# Fitting a nanobody to a helix and strand of an anti-sigma factor antagonist

A surface that mixes hydrophobic side chains with charged and polar groups poses a chemical problem: a binder must cover the former while offering partners to any of the latter that it removes from water. The anti-sigma factor antagonist from Planotetraspora presented such a surface, where a strand running from L4 to P10 lay beside a helix spanning D29 to E41.

Target sequence: MELLNVTVEPAHQQVTVRVRGEIDIATADHLQHILDAALQEAQVSRLEVDMSGVRFMDCSGLRALLHAKERLEKDGGTITLVNLTPQVDRVLSILGFDHSLSHNLLDSKA

Starting nanobody: QVQLQESGGGLVQAGGSLRLSCAASGSDVSEYSSTWYRQAPGKQREWVATMLRSGKATYASSVEGRFTLSRDNAKNTVYLQMNSLKPEDTAVYYCNLQKREDFYWGQGTQVTVSS

Predicted structure:
């Protein structure tokens, strides 16, 4: 199991969370707890998750990110994933999500 | 450049308490988020708790309610207060400080909880 490193950089009404490592069933709980704590600190309208250090993510990782999205949307906030690696981008594409974790309304067959 | 020294480990009876310290030099602890990890014999290293730079702390489910993080900026030290210890808490505990792409590790301190 590889350790997950998560840093939180708050700014005016935005939080940037930088993730490094693999996000799988062994590490997703860690990510979810950090995201929850970051969102509780201040009024957050935008959450940016820098995925440049994430070469692998599975469905458990996506679930942790969707949990954060749900919490933000209660207060009108948004999430954006940036600097996605090819594997993470593929996981989102296969499951029909864009980089704001919104489900595509008009899916096409791949 | 940044060096961490962990201390406070030892042997304790189940139900007892220990306070681990992570003393830093070369930079202020207030500039970093601080994380404790632990590794039991034959197991992989696992996340225990993180304190964000703001002082907000979050804990793994296995230790929530029993462990508390705190920080003393004047002593440049992060503490992990461990109460109601159980044999399954036996492990080497590691302190980690991180900021952006910088991260630093201590050498670890042994905690042994006897039944």
């Amino acid at each position: 199991m590889e350790l997950l490193n998560v840093t939180v950089e708050p700014a005016h009404q935005q939080v940037t969370v930088r993730v490094r490592g693999e996000i799988d069933i062994a590490t997703a709980d860690h990510l979810q707890h950090i995201l929850d704590a970051a969102l509780q600190e201040a009024q957050v309208s935008r959450l940016e998750v820098d995925m440049s250090g994430v070469r692998f993510m599975d469905c458990s990782g996506l679930r942790a990110l969707l949990h954060a999205k749900e919490r933000l949307e209660k207060d009108g906030g948004t999430i954006t994933l940036v600097n996605l690696t090819p594997q993470v981008d593929r996981v989102l594409s296969i499951l029909g999500f864009d980089h704001s974790l919104s489900h595509n309304l008009l899916d096409s067959k791949a | 450049q940044v060096q961490l020294q962990e201390s406070g480990g030892g042997l304790v009876q189940a139900g007892g308490s220990l306070r681990l310290s992570c003393a830093a030099s070369g930079s202020d602890v207030s500039e970093y988020s601080s994380t404790w990890y632990r590794q039991a014999p034959g197991k992989q290293r696992e996340w225990v708790a993180t304190m964000l730079r703001s002082g907000k702390a979050t804990y793994a489910s296995s230790v929530e309610g029993r462990f508390t993080l705190s920080r003393d900026n004047a002593k440049n030290t992060v503490y992990l207060q461990m109460n109601s210890l159980k044999p399954e808490d036996t492990a080497v505990y590691y302190c980690n400080l991180q900021k952006r792409e910088d991260f630093y590790w201590g050498q670890g301190t042994q905690v042994t909880v006897s039944s």

All structures and binding effects described here were computed, and none has been tested by experiment. Residues are numbered sequentially along each chain, without an antibody numbering scheme.

In the starting model, the nanobody's CDR2 loop and framework residue W47 lay against the target helix. CDR3 reached the strand, and framework residues Y37, Q44, R45 and W105 gathered around the target's N terminus. Each mutant was compared with the parent sequence, meaning the best design at that point.

## CDR2 and the end of the helix

The first mutation, R53F, replaced a binder arginine that only grazed target P10. Predicted binding was essentially unchanged, and the parent sequence was kept. The phenylalanine rested against P10, as aromatic rings often do with proline, but the contact apparently added little.

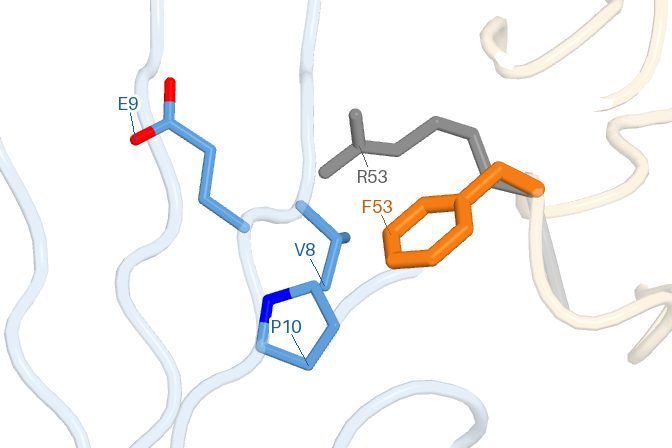
Binder mutation R53F near target V8, E9 and P10, with the old side chain in gray, the new one in orange and target residues in blue. The close-ups each come from a single predicted structure, whose polar contacts are dashed; the description keeps to bonds found in a majority of the models.

L52S changed the neighboring binder leucine, which touched target V8 on the strand and A37, A38 and E41 on the helix. The mutant was predicted to bind far more weakly. No reliable pose emerged, but a small polar serine probably could not replace the hydrophobic bridge between strand and helix.

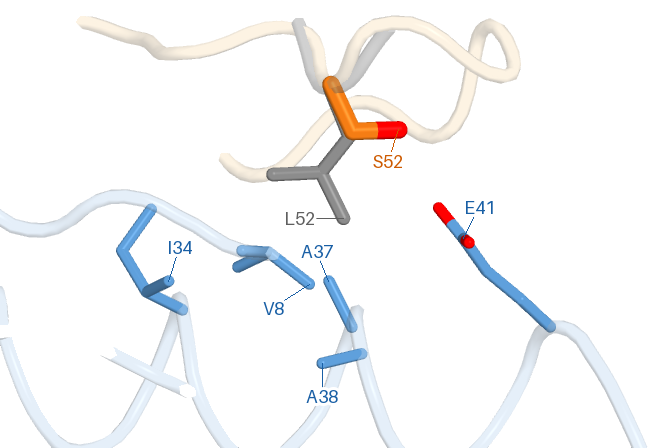
L52S laid onto the parent pose, with target V8, I34, A37, A38 and E41.

S54N lengthened a binder serine that formed a hydrogen bond with target E41. Predicted binding was reduced. The asparagine found no lasting partner, and packing was also lost between binder L52 and target V8 and between binder K56 and target Q40. The larger side chain may have disturbed the seating of the loop.

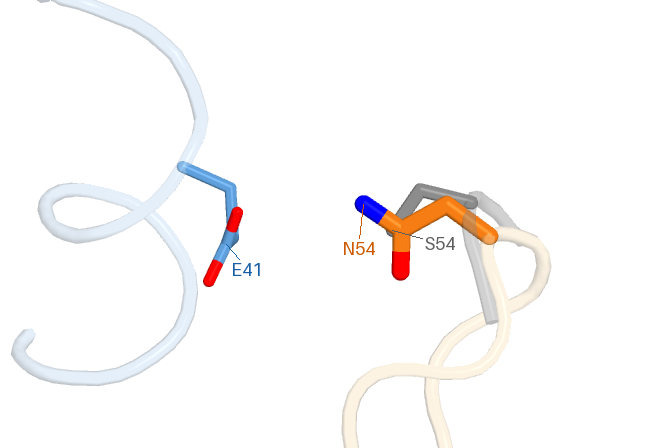
S54N beside target E41.

R53Y placed a tyrosine where the binder arginine brushed target P10. This mutant ranked about level with the parent sequence, so arginine stayed. The ring lay against P10, and binder R100 gained a salt bridge to target E9, yet neither contact appeared to matter much.

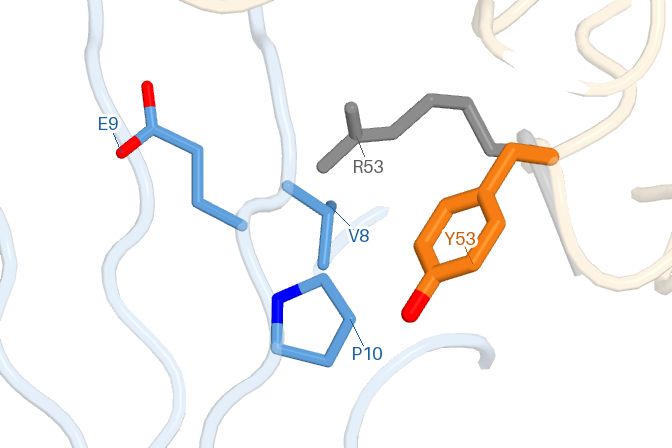
R53Y with target V8, E9 and P10.

S54D exchanged the binder hydroxyl that bonded to target E41 for a carboxylate. It was predicted to destabilize the complex severely. The nanobody could not be placed with confidence, and repulsion between the aspartate and E41 is a plausible cause.

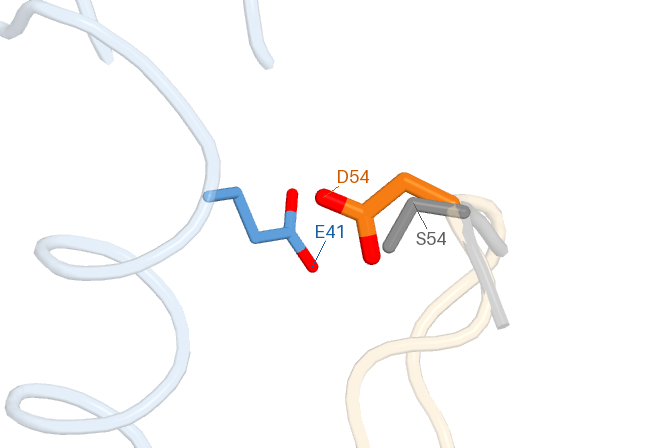
S54D laid onto the parent pose, beside target E41.

## CDR3 and the strands

F103E replaced a binder phenylalanine that made only glancing contact with target R20. Predicted binding improved, and the mutant became the parent sequence. The glutamate formed a salt bridge with R20 and a hydrogen bond with target N5, suggesting that a carboxylate suited this polar patch better than a ring. Binder R100 also paired with target E9, although it came close to the like charge of target R18.

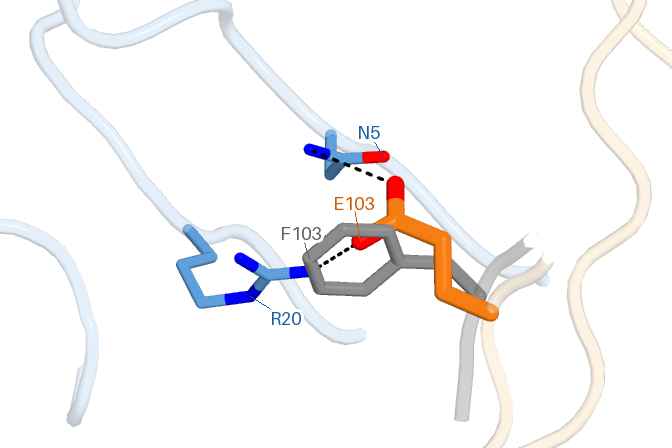
F103E with target N5 and R20.

## CDR2 along the helix face

With E103 in place, S54Y substituted a large aromatic residue for the binder serine bonded to target E41. The mutant ranked far lower. The tyrosine gave up that bond and leaned on target P10, the pose shifted, and binder Q44 lost its packing with target M1. The ring was probably too bulky for the original arrangement.

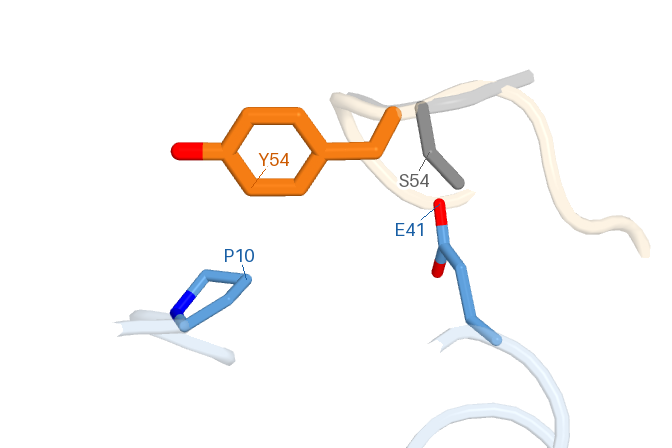
S54Y with target P10 and E41.

S54N was then made in the E103 background, again replacing the binder's hydrogen bond partner for target E41. It was predicted to bind worse. This time the asparagine kept the bond. Binder T58 gained a hydrogen bond to the backbone of target H33 and packing with I34, while binder Q44 no longer lay against target M1. A bond to E41 was evidently not sufficient, and the small size of serine may have mattered too.

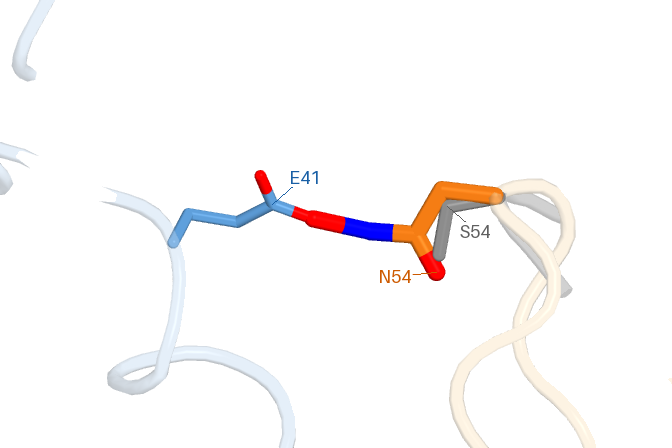
S54N in the E103 background, beside target E41.

T58L altered a binder threonine that lay against target H33 and A37. Predicted binding was greatly reduced, and the model gave no dependable pose. Leucine is more hydrophobic than threonine but also reaches farther, and the helix face may have left no room for it.

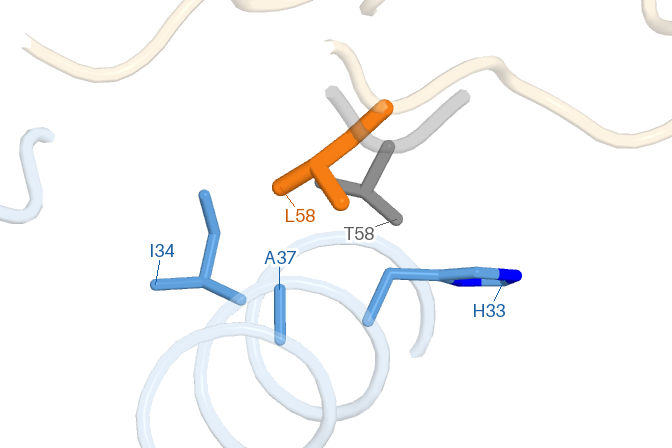
T58L with target H33, I34 and A37.

S54H and Y59I were made together, at the binder serine bonded to target E41 and at a binder tyrosine whose backbone bonded to target H33. The double mutant ranked lower. The isoleucine preserved the backbone bond, whereas the histidine touched E41 without a hydrogen bond, and binder Q98 lost its packing with target T7. A penalty at position 54 would fit the earlier mutants, but a cost from Y59I could not be excluded.

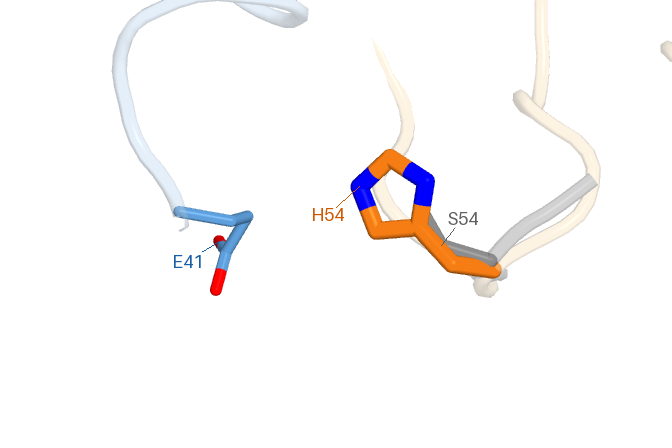
S54H beside target E41.

Another pair, L52N and E103D, changed the binder leucine touching target V8, A37 and E41 and shortened the binder glutamate that reached target N5 and R20. This mutant was predicted to bind far worse and had no well-defined pose. A polar amide may have suited the hydrophobic patch poorly, or the aspartate may have fallen short of its partners. The two effects were not separated.

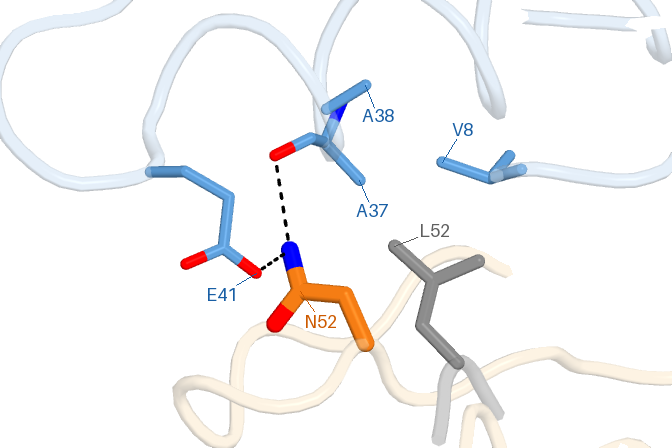
L52N with target V8, A37, A38 and E41.

T58H put an imidazole ring where the binder threonine met target H33 and A37. The mutation was predicted to destabilize the complex greatly, leaving the F103E mutant as the parent sequence. No trustworthy pose was found. Since leucine and histidine differ in polarity but both exceed threonine in size, crowding was the simplest shared explanation.

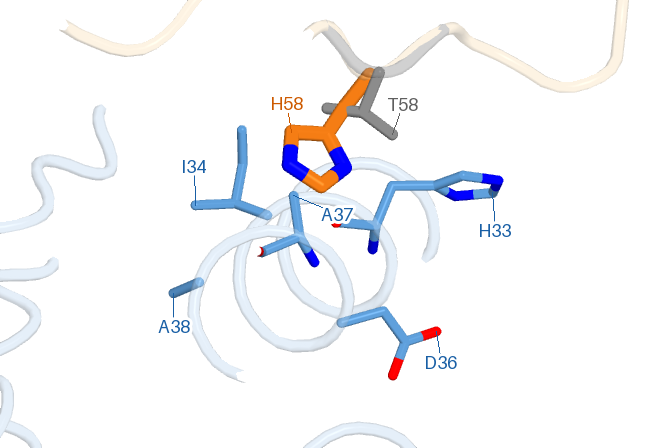
T58H laid onto the parent pose, with target H33, I34, D36, A37 and A38.

## The loops across strand and helix

Q98N removed one methylene group from a binder glutamine resting on target T7. Predicted binding was about the same, and glutamine was retained. The asparagine still touched T7, so this contact seemed to tolerate either length.

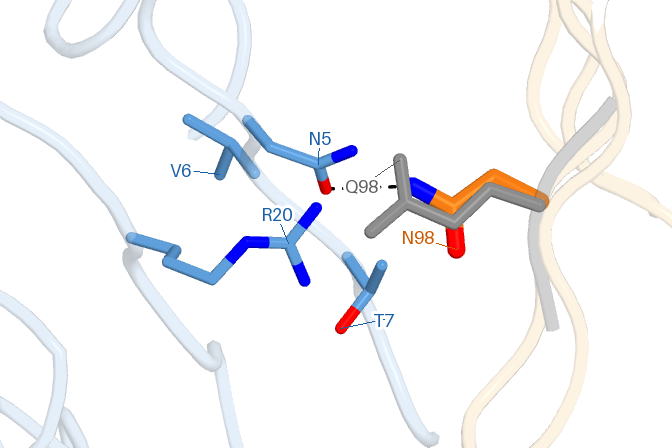
Q98N with target N5, V6, T7 and R20.

K56R and R100G were introduced together. Binder K56 had formed a hydrogen bond with target Q40 and lain against Q40 and E41, while binder R100 had paired with target E9 near the positive charge of R18. The mutant was predicted to bind more tightly, and both mutations entered the parent sequence.

The new R56 lay against target A37 and Q40, bonded to both the side chain and backbone of Q40, and formed a salt bridge with E41. Binder G100 scarcely reached target E9. Elsewhere, binder T58 gained contact with target I34, and the backbone of binder S61 bonded to target D29. The broad guanidinium group may have engaged the helix end better than lysine did, and glycine may have relieved repulsion from R18, but neither mutation was tested alone.

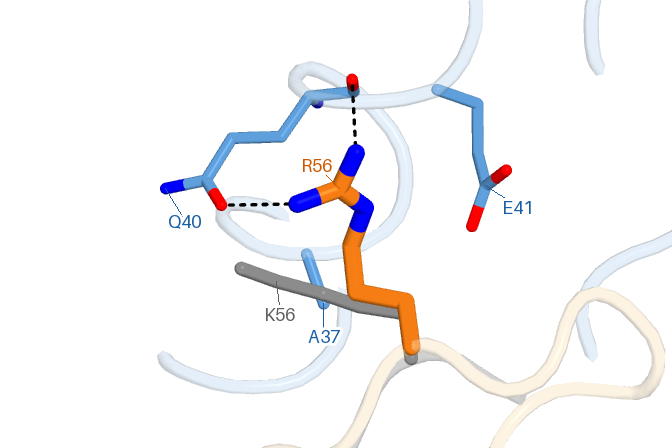
K56R with target A37, Q40 and E41.

L52Y and Y59H changed the binder leucine seated on target V8, A37 and E41 and the binder tyrosine whose backbone bonded to target H33. The pair ranked far lower and was not kept. With no secure pose, the cause remained uncertain. Tyrosine may have overfilled the space that leucine occupied, although Y59H could also have contributed.

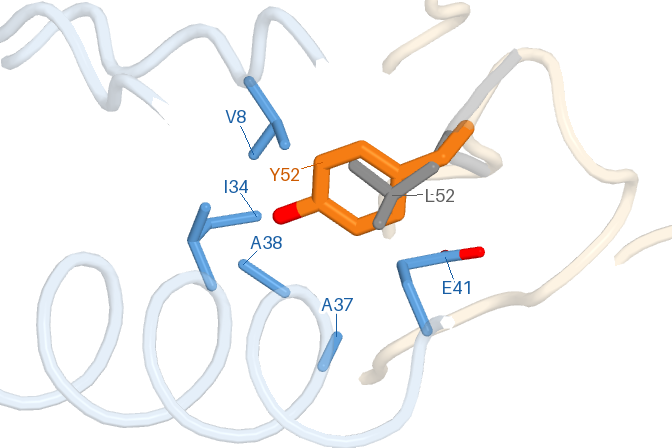
L52Y laid onto the parent pose, with target V8, I34, A37, A38 and E41.

S33Q lengthened a serine in the binder's CDR1 that had no persistent contact with the target. It was predicted to stabilize the complex and was carried forward. The glutamine formed hydrogen bonds with the backbone of target V6 and V8 and lay against T7, although binder W47 lost its hydrogen bond to target H30. An amide can both donate and accept hydrogen bonds, and the longer side chain probably brought it within reach of the strand's exposed edge.

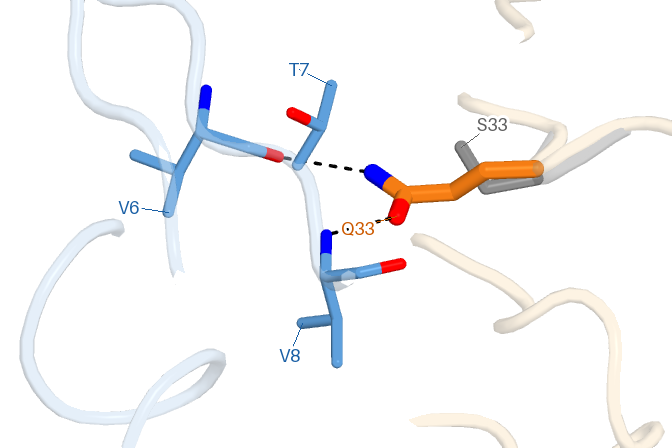
S33Q with target V6, T7 and V8.

## The whole interface

The best design combined S33Q, K56R, R100G and F103E. It ranked far higher than the starting nanobody, and its interface was predicted with confidence.

Final nanobody: QVQLQESGGGLVQAGGSLRLSCAASGSDVSEYQSTWYRQAPGKQREWVATMLRSGRATYASSVEGRFTLSRDNAKNTVYLQMNSLKPEDTAVYYCNLQKGEDEYWGQGTQVTVSS

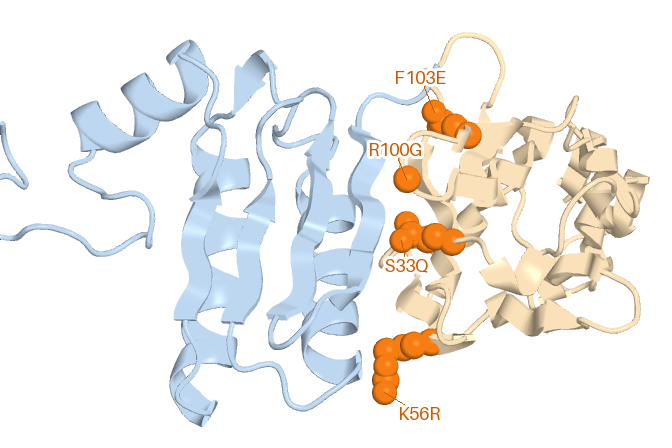
The final complex, with the target in pale blue, the binder in pale orange and side chains that differ from the start as orange spheres.

Along the target helix, the predictions favored a closely fitted CDR2. This meant a medium-sized hydrophobic leucine at binder position 52 against target V8 and A37, a small serine at 54 bonded to target E41, and a compact threonine at 58 against target H33, I34 and A37. Binder W47 and T50 also lay on the helix but were never varied. Arginine at 56 was favored in combination with glycine at 100, and its hydrogen bonds to target Q40 persisted in the final model, though its salt bridge to E41 did not.

Along the strands, the predictions favored polar side chains with enough reach: glutamine at binder position 33 for the backbone of target V6 and V8, and glutamate at 103 for target N5 and R20, despite the nearby negative charge of target E2. Aromatic rings at binder position 53 and a shorter amide at 98 made little difference. The models argued against larger or acidic residues at 54, bulkier residues at 58 and serine at 52. Asparagine and tyrosine at 52 also looked unfavorable, although that evidence came only from double mutants.